The surface that this nanobody covered on its target, the Pseudomonas DNA sulfur modification protein DndE, was an extended loop beside a helical patch with a short connecting loop. Hydrophobic side chains and exposed backbone lay among charged residues.

Target sequence: MIDRVRLTAAAKNQLITIKKRTGIVHYNSICRHAMCISLSASSDLVVERLSFSEGLEIDWSVLTGGNEELYINIIKASLGKEDVSEELLKDMATAHIHRGLSYIFSRPDNELFSSALLG

Starting nanobody: QVQLVESGGGSVQAGGSLRLSCAASGRTFSRYDMAWFRQAPGKERENVAVIASGGRVTYYAESVKGRFTISRDNAKNTVYLQMNSLKPEDTAVYYCAAPDDNRGLYTDPKEYAYWGQGTQVTVSS

The two are predicted to dock like this:
């Protein structure tokens, strides 16, 4: 069961910048969009070892907006696995959020709002 | 039961490329994560890359990241390692492997139950 998701210092800085550029009030809303963008992306996910020194922690329930099991099931499907350890689930959620933040951070200002969550 | 056979090894000069293949036999190939490991003379066997059973999630050792690409074709029961920008330090016997347990993505060789016999890769200066 995922309790919290940890972000690197670099991801925290990306969040600060994205918040300024978009005007979105809450970090958890930005992270949820980031995760959805990454989960819907056609490119394969590369998992990385991360350092969380000077980063952030976000409760899973807050990040998912109360849809905890929906995102867990989407993560399992992306792995092609029905049975997944808690550690792997956390690693996958973390990887998707970080990839999504990097993707949003790299967008030009006129493309910051995206319907990638929907398709 | 999974039997694994590597091919595609050989000698190349630094900066060159090779593509390794690992043919698997067995009914359950699509359910296994697959990995490449390598072992240089006098060194311990180390993970190079891992690919999840779904084929969409990968892991790479830092030393090969950006240069090597793992992929799989579940219809052909084959896993691949594309090795670009090869360095002399990549010289090793390369093994493909599958774990017994798919609940995690593993990099420790002790988690892997099935191993090929290996293929030699030699990168000269």
């Amino acid at each position: 069961m995922i309790d919290r998701v940890r972000l690197t210092a670099a991801a925290k800085n990306q969040l600060i910048t994205i918040k300024k550029r978009t005007g979105i009030v809450h970090y958890n809303s930005i992270c949820r969009h980031a995760m959805c963008i990454s989960l819907s992306a056609s490119s394969d996910l590369v998992v990385e070892r991360l350092s969380f020194s000077e980063g952030l922690e976000i409760d899973w329930s807050v990040l998912t907006g109360g849809n905890e099991e929906l995102y867990i099931n989407i993560i399992k499907a992306s792995l092609g696995k029905e049975d997944v350890s808690e550690e792997l689930l956390k690693d996958m959620a973390t990887a998707h959020i970080h990839r999504g933040l990097s993707y949003i951070f790299s967008r030009p200002d006129n493309e910051l709002f995206s319907s990638a969550l929907l398709g | 039961q999974v039997q694994l056979v590597e091919s595609g090894g050989g000698s190349v000069q630094a900066g060159g490329s090779l593509r390794l293949s690992c043919a698997a036999s067995g009914r359950t190939f699509s359910r296994y994560d697959m990995a490449w490991f390598r072992q240089a003379p006098g060194k311990e066997r180390e993970n190079v890359a891992v690919i999840a059973s779904g084929g969409r999630v990968t892991y790479y050792a830092e030393s090969v990241k950006g240069r090597f690409t793992i992929s799989r074709d579940n219809a052909k029961n084959t896993v691949y390692l594309q090795m670009n920008s090869l360095k002399p330090e990549d010289t090793a016997v390369y093994y493909c492997a599958a774990p017994d347990d798919n609940r995690g993505l593993y990099t420790d060789p002790k988690e892997y139950a099935y191993w090929g016999q290996g293929t030699q890769v030699t990168v000269s200066s």

Residues were numbered sequentially along each chain, without an antibody numbering scheme. All structures and outcomes were computed, and none was measured experimentally. Every mutation was in the binder, and each mutant was built on and compared with the running best, initially the starting nanobody.

The first mutant combined Gly54→Tyr in CDR2 with Asn102→Arg in CDR3. Gly54 had grazed target Leu79, and the Asn102 backbone had hydrogen-bonded to target Lys81. The pair probably impaired binding severely. No reliable complex emerged, so neither larger side chain could be singled out.

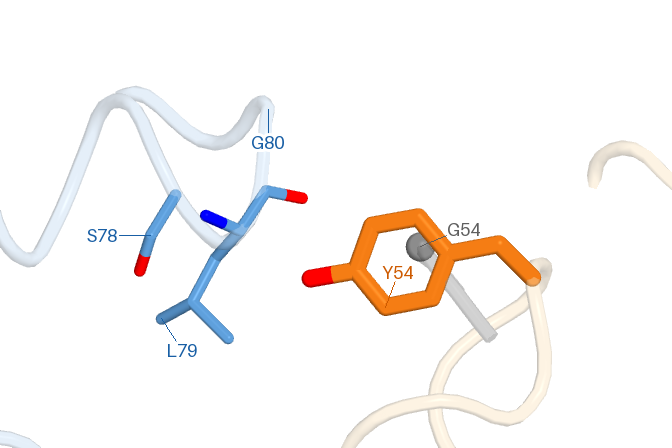
Gly54→Tyr beside target Ser78, Leu79 and Gly80, with the old side chain gray, the new one orange and target residues blue. Dashes in these pictures mark polar contacts in a single prediction; a bond that most other predictions lack is treated as absent in the text.

Gly54→Asp changed the glycine near target Leu79 on its own. For binding, it was predicted to be detrimental. The aspartate only brushed target Ser78, and binder Tyr59 lost its hydrogen bond to target Arg49. A negative charge may have been poorly suited to the neighborhood of a leucine and backbone carbonyls.

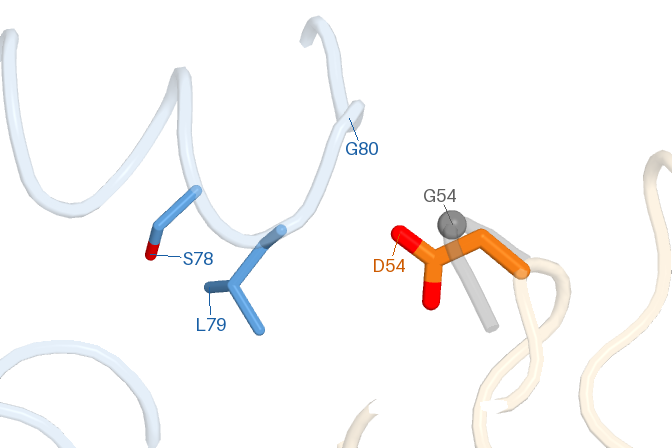
Gly54→Asp with target Ser78, Leu79 and Gly80.

Thr58→Ser in CDR2 came with Leu105→Met in CDR3. Thr58 had paired its backbone with target Leu45 and Val47, its side chain also bonding to the Leu45 backbone, while Leu105 had rested against target Leu88. In the model, the pair was very harmful to binding and left no credible pose. Both mutations removed a branched side chain, possibly loosening the fit, but their effects were not separated.

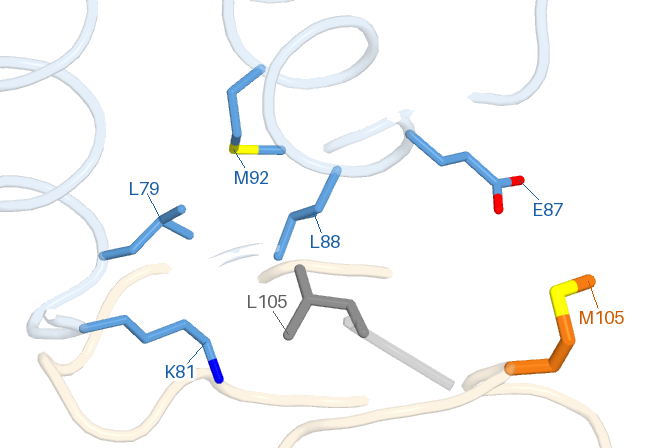
Leu105→Met laid onto the earlier pose, with target Leu79, Lys81, Glu87, Leu88 and Met92.

Asp33→Gly in CDR1 accompanied Arg56→Tyr in CDR2. Asp33 had formed a salt bridge with target Lys81. Arg56 had formed one with target Asp44 and hydrogen-bonded to the backbone of Ser42 and Leu45. With these mutations, the complex was expected to be far less stable. The binder could not be placed reliably, plausibly because both charge pairs vanished together.

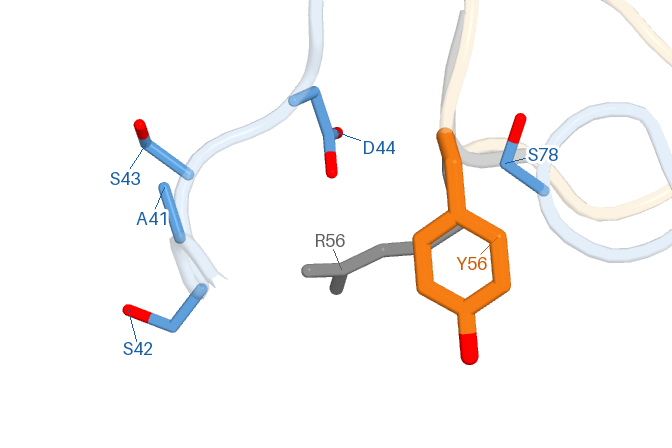
Arg56→Tyr laid onto the earlier pose, with target Ala41, Ser42, Ser43, Asp44 and Ser78.

Gly54→Ala was paired with Gly104→Arg in CDR3. The glycines had made only glancing contact, Gly54 with target Leu79 and Gly104 with target Lys81, Ser85 and Leu88. The pair probably impaired binding. Ala54 skimmed target Ser78 through Gly80, and Arg104 lay against Ser85 and formed a salt bridge with Glu87. However, binder Arg56 lost its bonds to target Ser42 and Asp44, so the new charge pair may have come at the expense of an existing one.

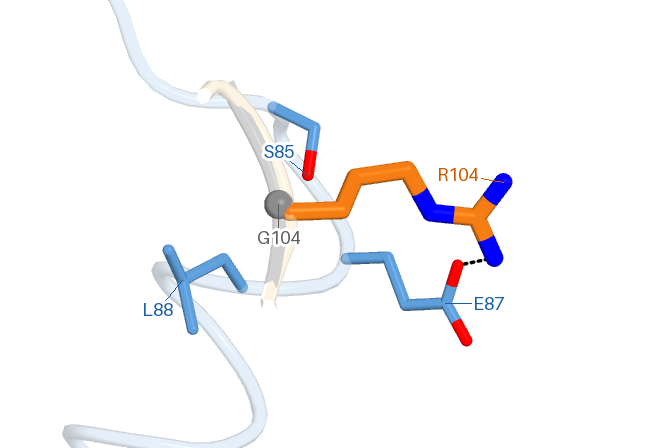
Gly104→Arg with target Ser85, Glu87 and Leu88.

Thr58→Gly and Gly104→Phe altered the residue paired with target Leu45 and Val47 and the glycine near target Lys81, Ser85 and Leu88. For binding, the combination was predicted to be highly detrimental. No dependable pose was found. A more flexible strand or a crowded CDR3 could each have been responsible.

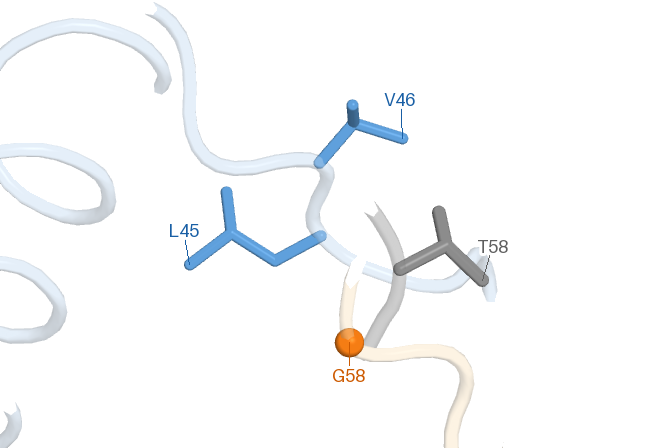
Thr58→Gly with target Leu45 and Val46.

Asp33→Tyr came with Ala52→Trp in CDR2. Asp33 had paired with target Lys81, and Ala52 had just reached target Leu79. Together they were computed to be inconsequential for binding, and were not kept. Tyr33 had no lasting contact, while Trp52 nestled against target Val47, Leu79 and Leu88. The pose shifted: binder Tyr106 gained a hydrogen bond to target Asp91, and Tyr59 gained packing on Val47 and Glu48, but the hydrogen bonds to Arg49 and Lys81 and the packing on Met92 disappeared. New hydrophobic contact may have offset these losses and the missing salt bridge.

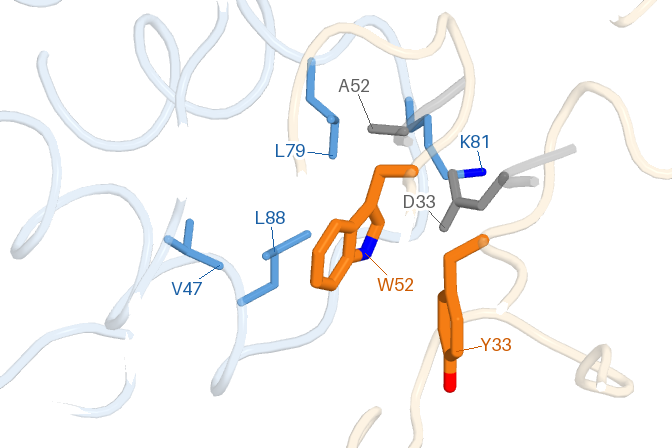
Ala52→Trp and Asp33→Tyr with target Val47, Leu79, Lys81 and Leu88.

Arg31→Lys in CDR1 was combined with Gly54→Leu. Arg31 had no steady contact, and Gly54 had lightly touched target Leu79. With this pair, the complex was expected to be more stable, and the mutant became the running best. Lys31 also stayed clear of the target, whereas Leu54 settled against Leu79 and Gly80. That packing suggested a benefit from an uncharged, medium-sized side chain, although neither mutation was tested alone.

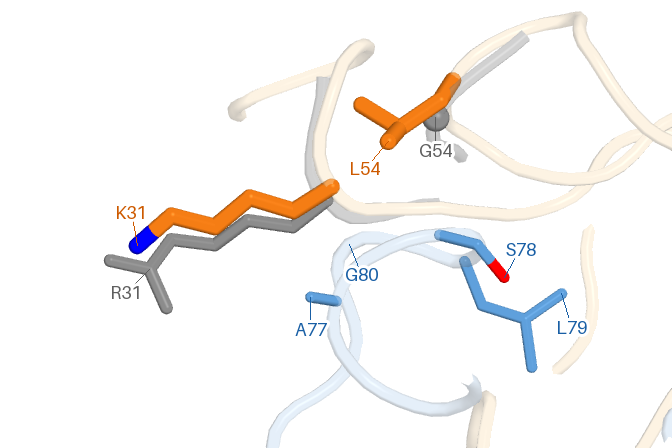
Gly54→Leu and Arg31→Lys with target Ala77, Ser78, Leu79 and Gly80.

Gly104→Trp replaced a glycine that now skimmed target Ser85 and Leu88. It probably impaired binding greatly, and no trustworthy complex was obtained. Like the mutants containing arginine or phenylalanine here, it suggested that the loop lacked room for bulk or needed the backbone freedom of glycine.

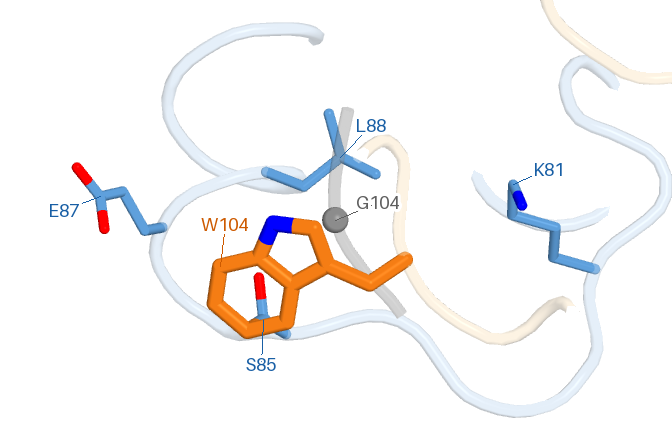
Gly104→Trp with target Lys81, Ser85, Glu87 and Leu88.

Tyr59→Gln in CDR2 removed a ring that had lain against target Arg49. For binding, it was predicted to be detrimental. The glutamine contacted target Val47 instead, apparently a poor substitute for a flat aromatic face against the arginine.

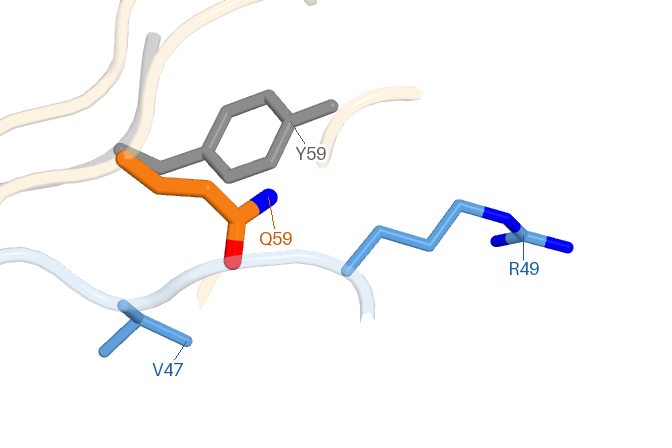
Tyr59→Gln with target Val47 and Arg49.

Ala52→Leu enlarged a residue with no consistent target contact in the running best. In the model it was strongly beneficial, and it was carried forward. Leu52 packed against target Leu88 and binder Leu105 gained contact with target Val47, although binder Val57 let go of Leu79. Leucine probably filled a hydrophobic gap that alanine had left open. Tryptophan had reached the same patch, but with a shifted pose and without Asp33.

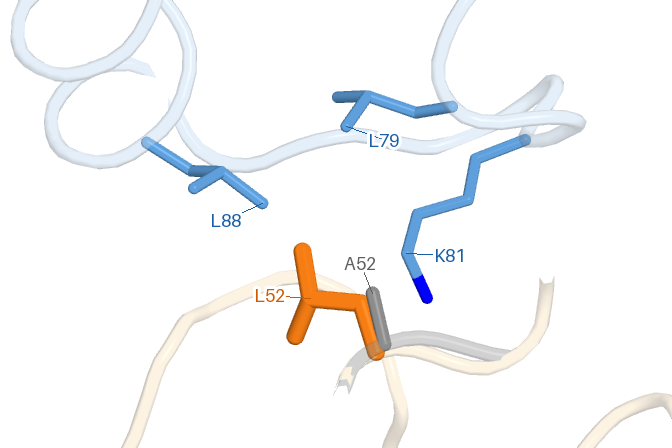
Ala52→Leu with target Leu79, Lys81 and Leu88.

Asp33→His came with Arg103→Leu in CDR3. Asp33 had paired with target Lys81. Arg103 had stretched along target Asp83, Val84 and Ser85, forming a salt bridge with Asp83 and backbone hydrogen bonds with Ser85. With both mutations, the complex was expected to be much less stable. No convincing pose remained, perhaps because neither replacement could maintain its salt bridge.

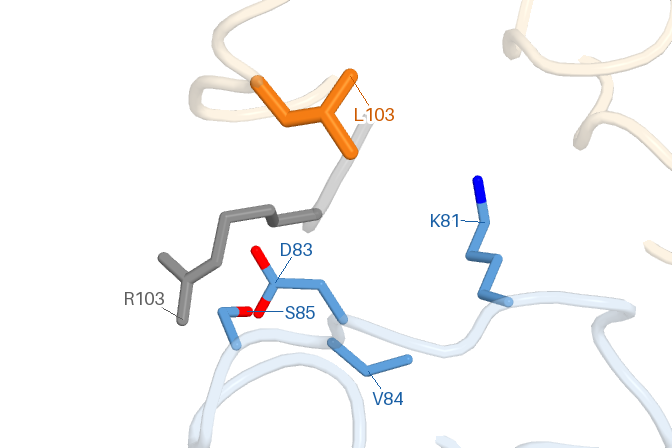
Arg103→Leu laid onto the earlier pose, with target Lys81, Asp83, Val84 and Ser85.

Thr58→Ile changed a residue that by then bonded to target Leu45 and Val47 only through its backbone. It probably made no real difference to binding, and threonine stayed. Isoleucine preserved those bonds, so the hydroxyl appeared dispensable. Both residues have the beta-branching that favors an extended strand, which the serine and glycine tried earlier lacked.

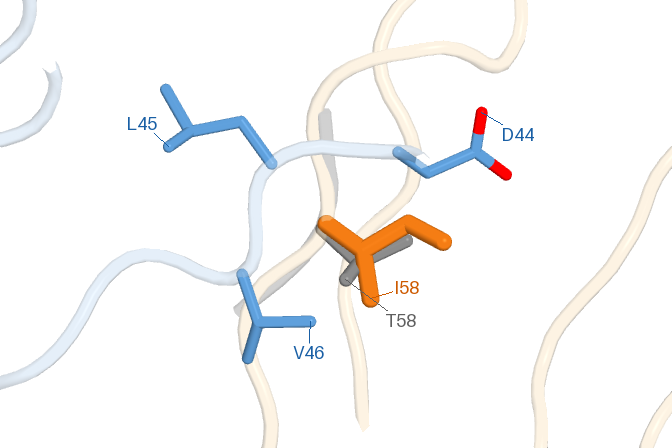
Thr58→Ile with target Asp44, Leu45 and Val46.

Leu105→Ser and Thr107→Val both lay in CDR3, where Leu105 had pressed against target Val47 and Thr107 had grazed target Arg49. For binding, the pair was predicted to be very detrimental. Neither new residue held a contact, although binder Tyr106 gained one with target Leu88. Loss of the leucine's packing was a plausible cause, but a contribution from Val107 could not be excluded.

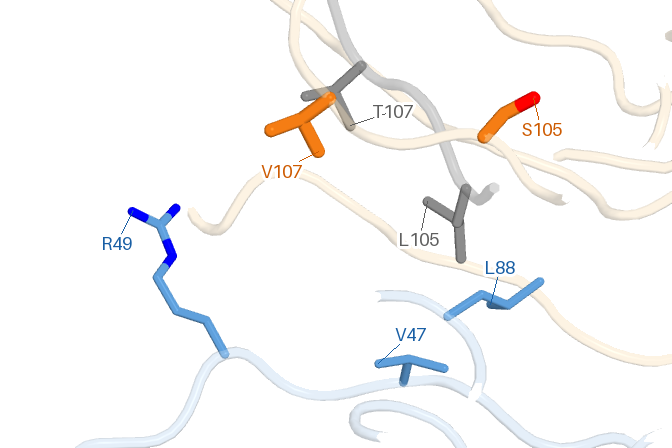
Leu105→Ser and Thr107→Val with target Val47, Arg49 and Leu88.

Gly55→Ala added a methyl group in CDR2 where glycine had brushed target Asp44. It was computed to be very harmful to binding. The pose moved, bringing Ala55 against target Ile37 and pulling binder Leu52 and Leu54 off target Leu88 and Leu79. The turn may have required a backbone shape that only glycine adopts easily.

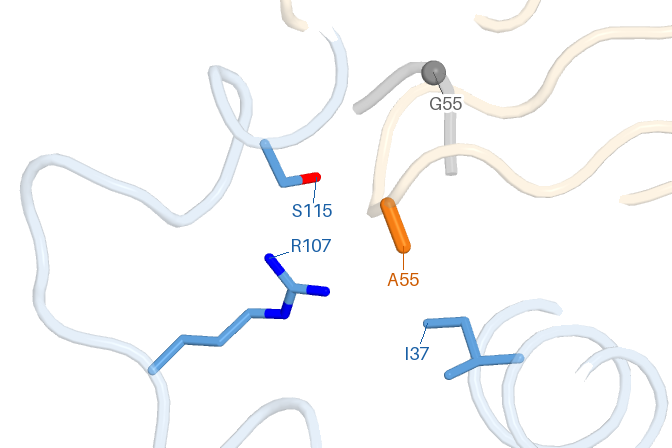
Gly55→Ala with target Ile37, Arg107 and Ser115, the old binder laid onto the new pose.

Leu54→Asn replaced the leucine lying against target Leu79 and Gly80. With it, the complex was expected to be about as stable as before, and leucine was retained. Asn54 still packed against Leu79 and added a hydrogen bond to the target Ser78 backbone. The site thus seemed to accept a neutral amide, which can donate a hydrogen bond where aspartate cannot.

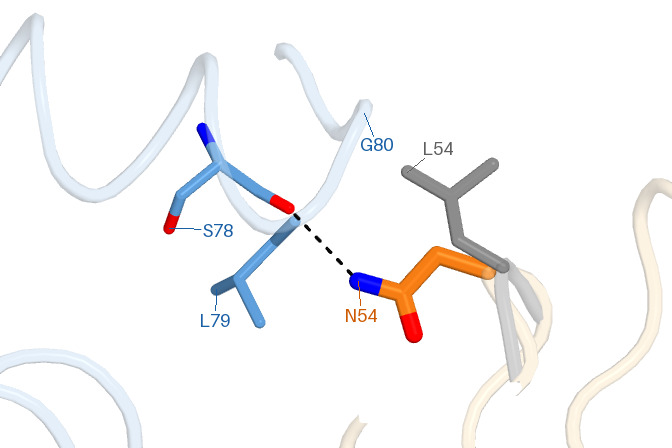
Leu54→Asn with target Ser78, Leu79 and Gly80.

The best design overall carried Arg31→Lys, Ala52→Leu and Gly54→Leu. It had a confidently modelled interface and was predicted to bind far better than the starting nanobody.

Final nanobody: QVQLVESGGGSVQAGGSLRLSCAASGRTFSKYDMAWFRQAPGKERENVAVILSLGRVTYYAESVKGRFTISRDNAKNTVYLQMNSLKPEDTAVYYCAAPDDNRGLYTDPKEYAYWGQGTQVTVSS

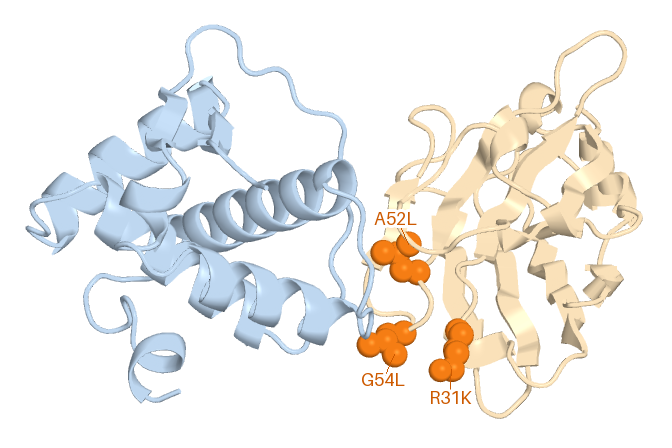
The final complex, with the target pale blue, the binder pale orange and the side chains that differ from the start as orange spheres.

The predictions favored hydrophobic side chains over target Val47, Leu79, Leu88 and Met92. Leucine at binder position 52 gave the clearest gain, alongside Val57, Leu105 and an uncharged, medium-sized residue at 54, either leucine or asparagine. Along the target's extended loop, they favored backbone pairing through binder Arg56 and a beta-branched residue at 58, with aromatic Tyr59 against target Arg49 and framework Tyr60 against target Val46.

Salt bridges surrounded this core: binder Asp33 with target Lys81, Arg56 with Asp44, Lys65 with Glu48, and Arg103 with Asp83. None of those binder residues was mutated alone, so their individual worth remained uncertain, but mutants that replaced two at once fared very badly. The predictions favored keeping these pairs and Gly55, and avoiding aspartate at 54, glutamine at 59 and bulky side chains at 104.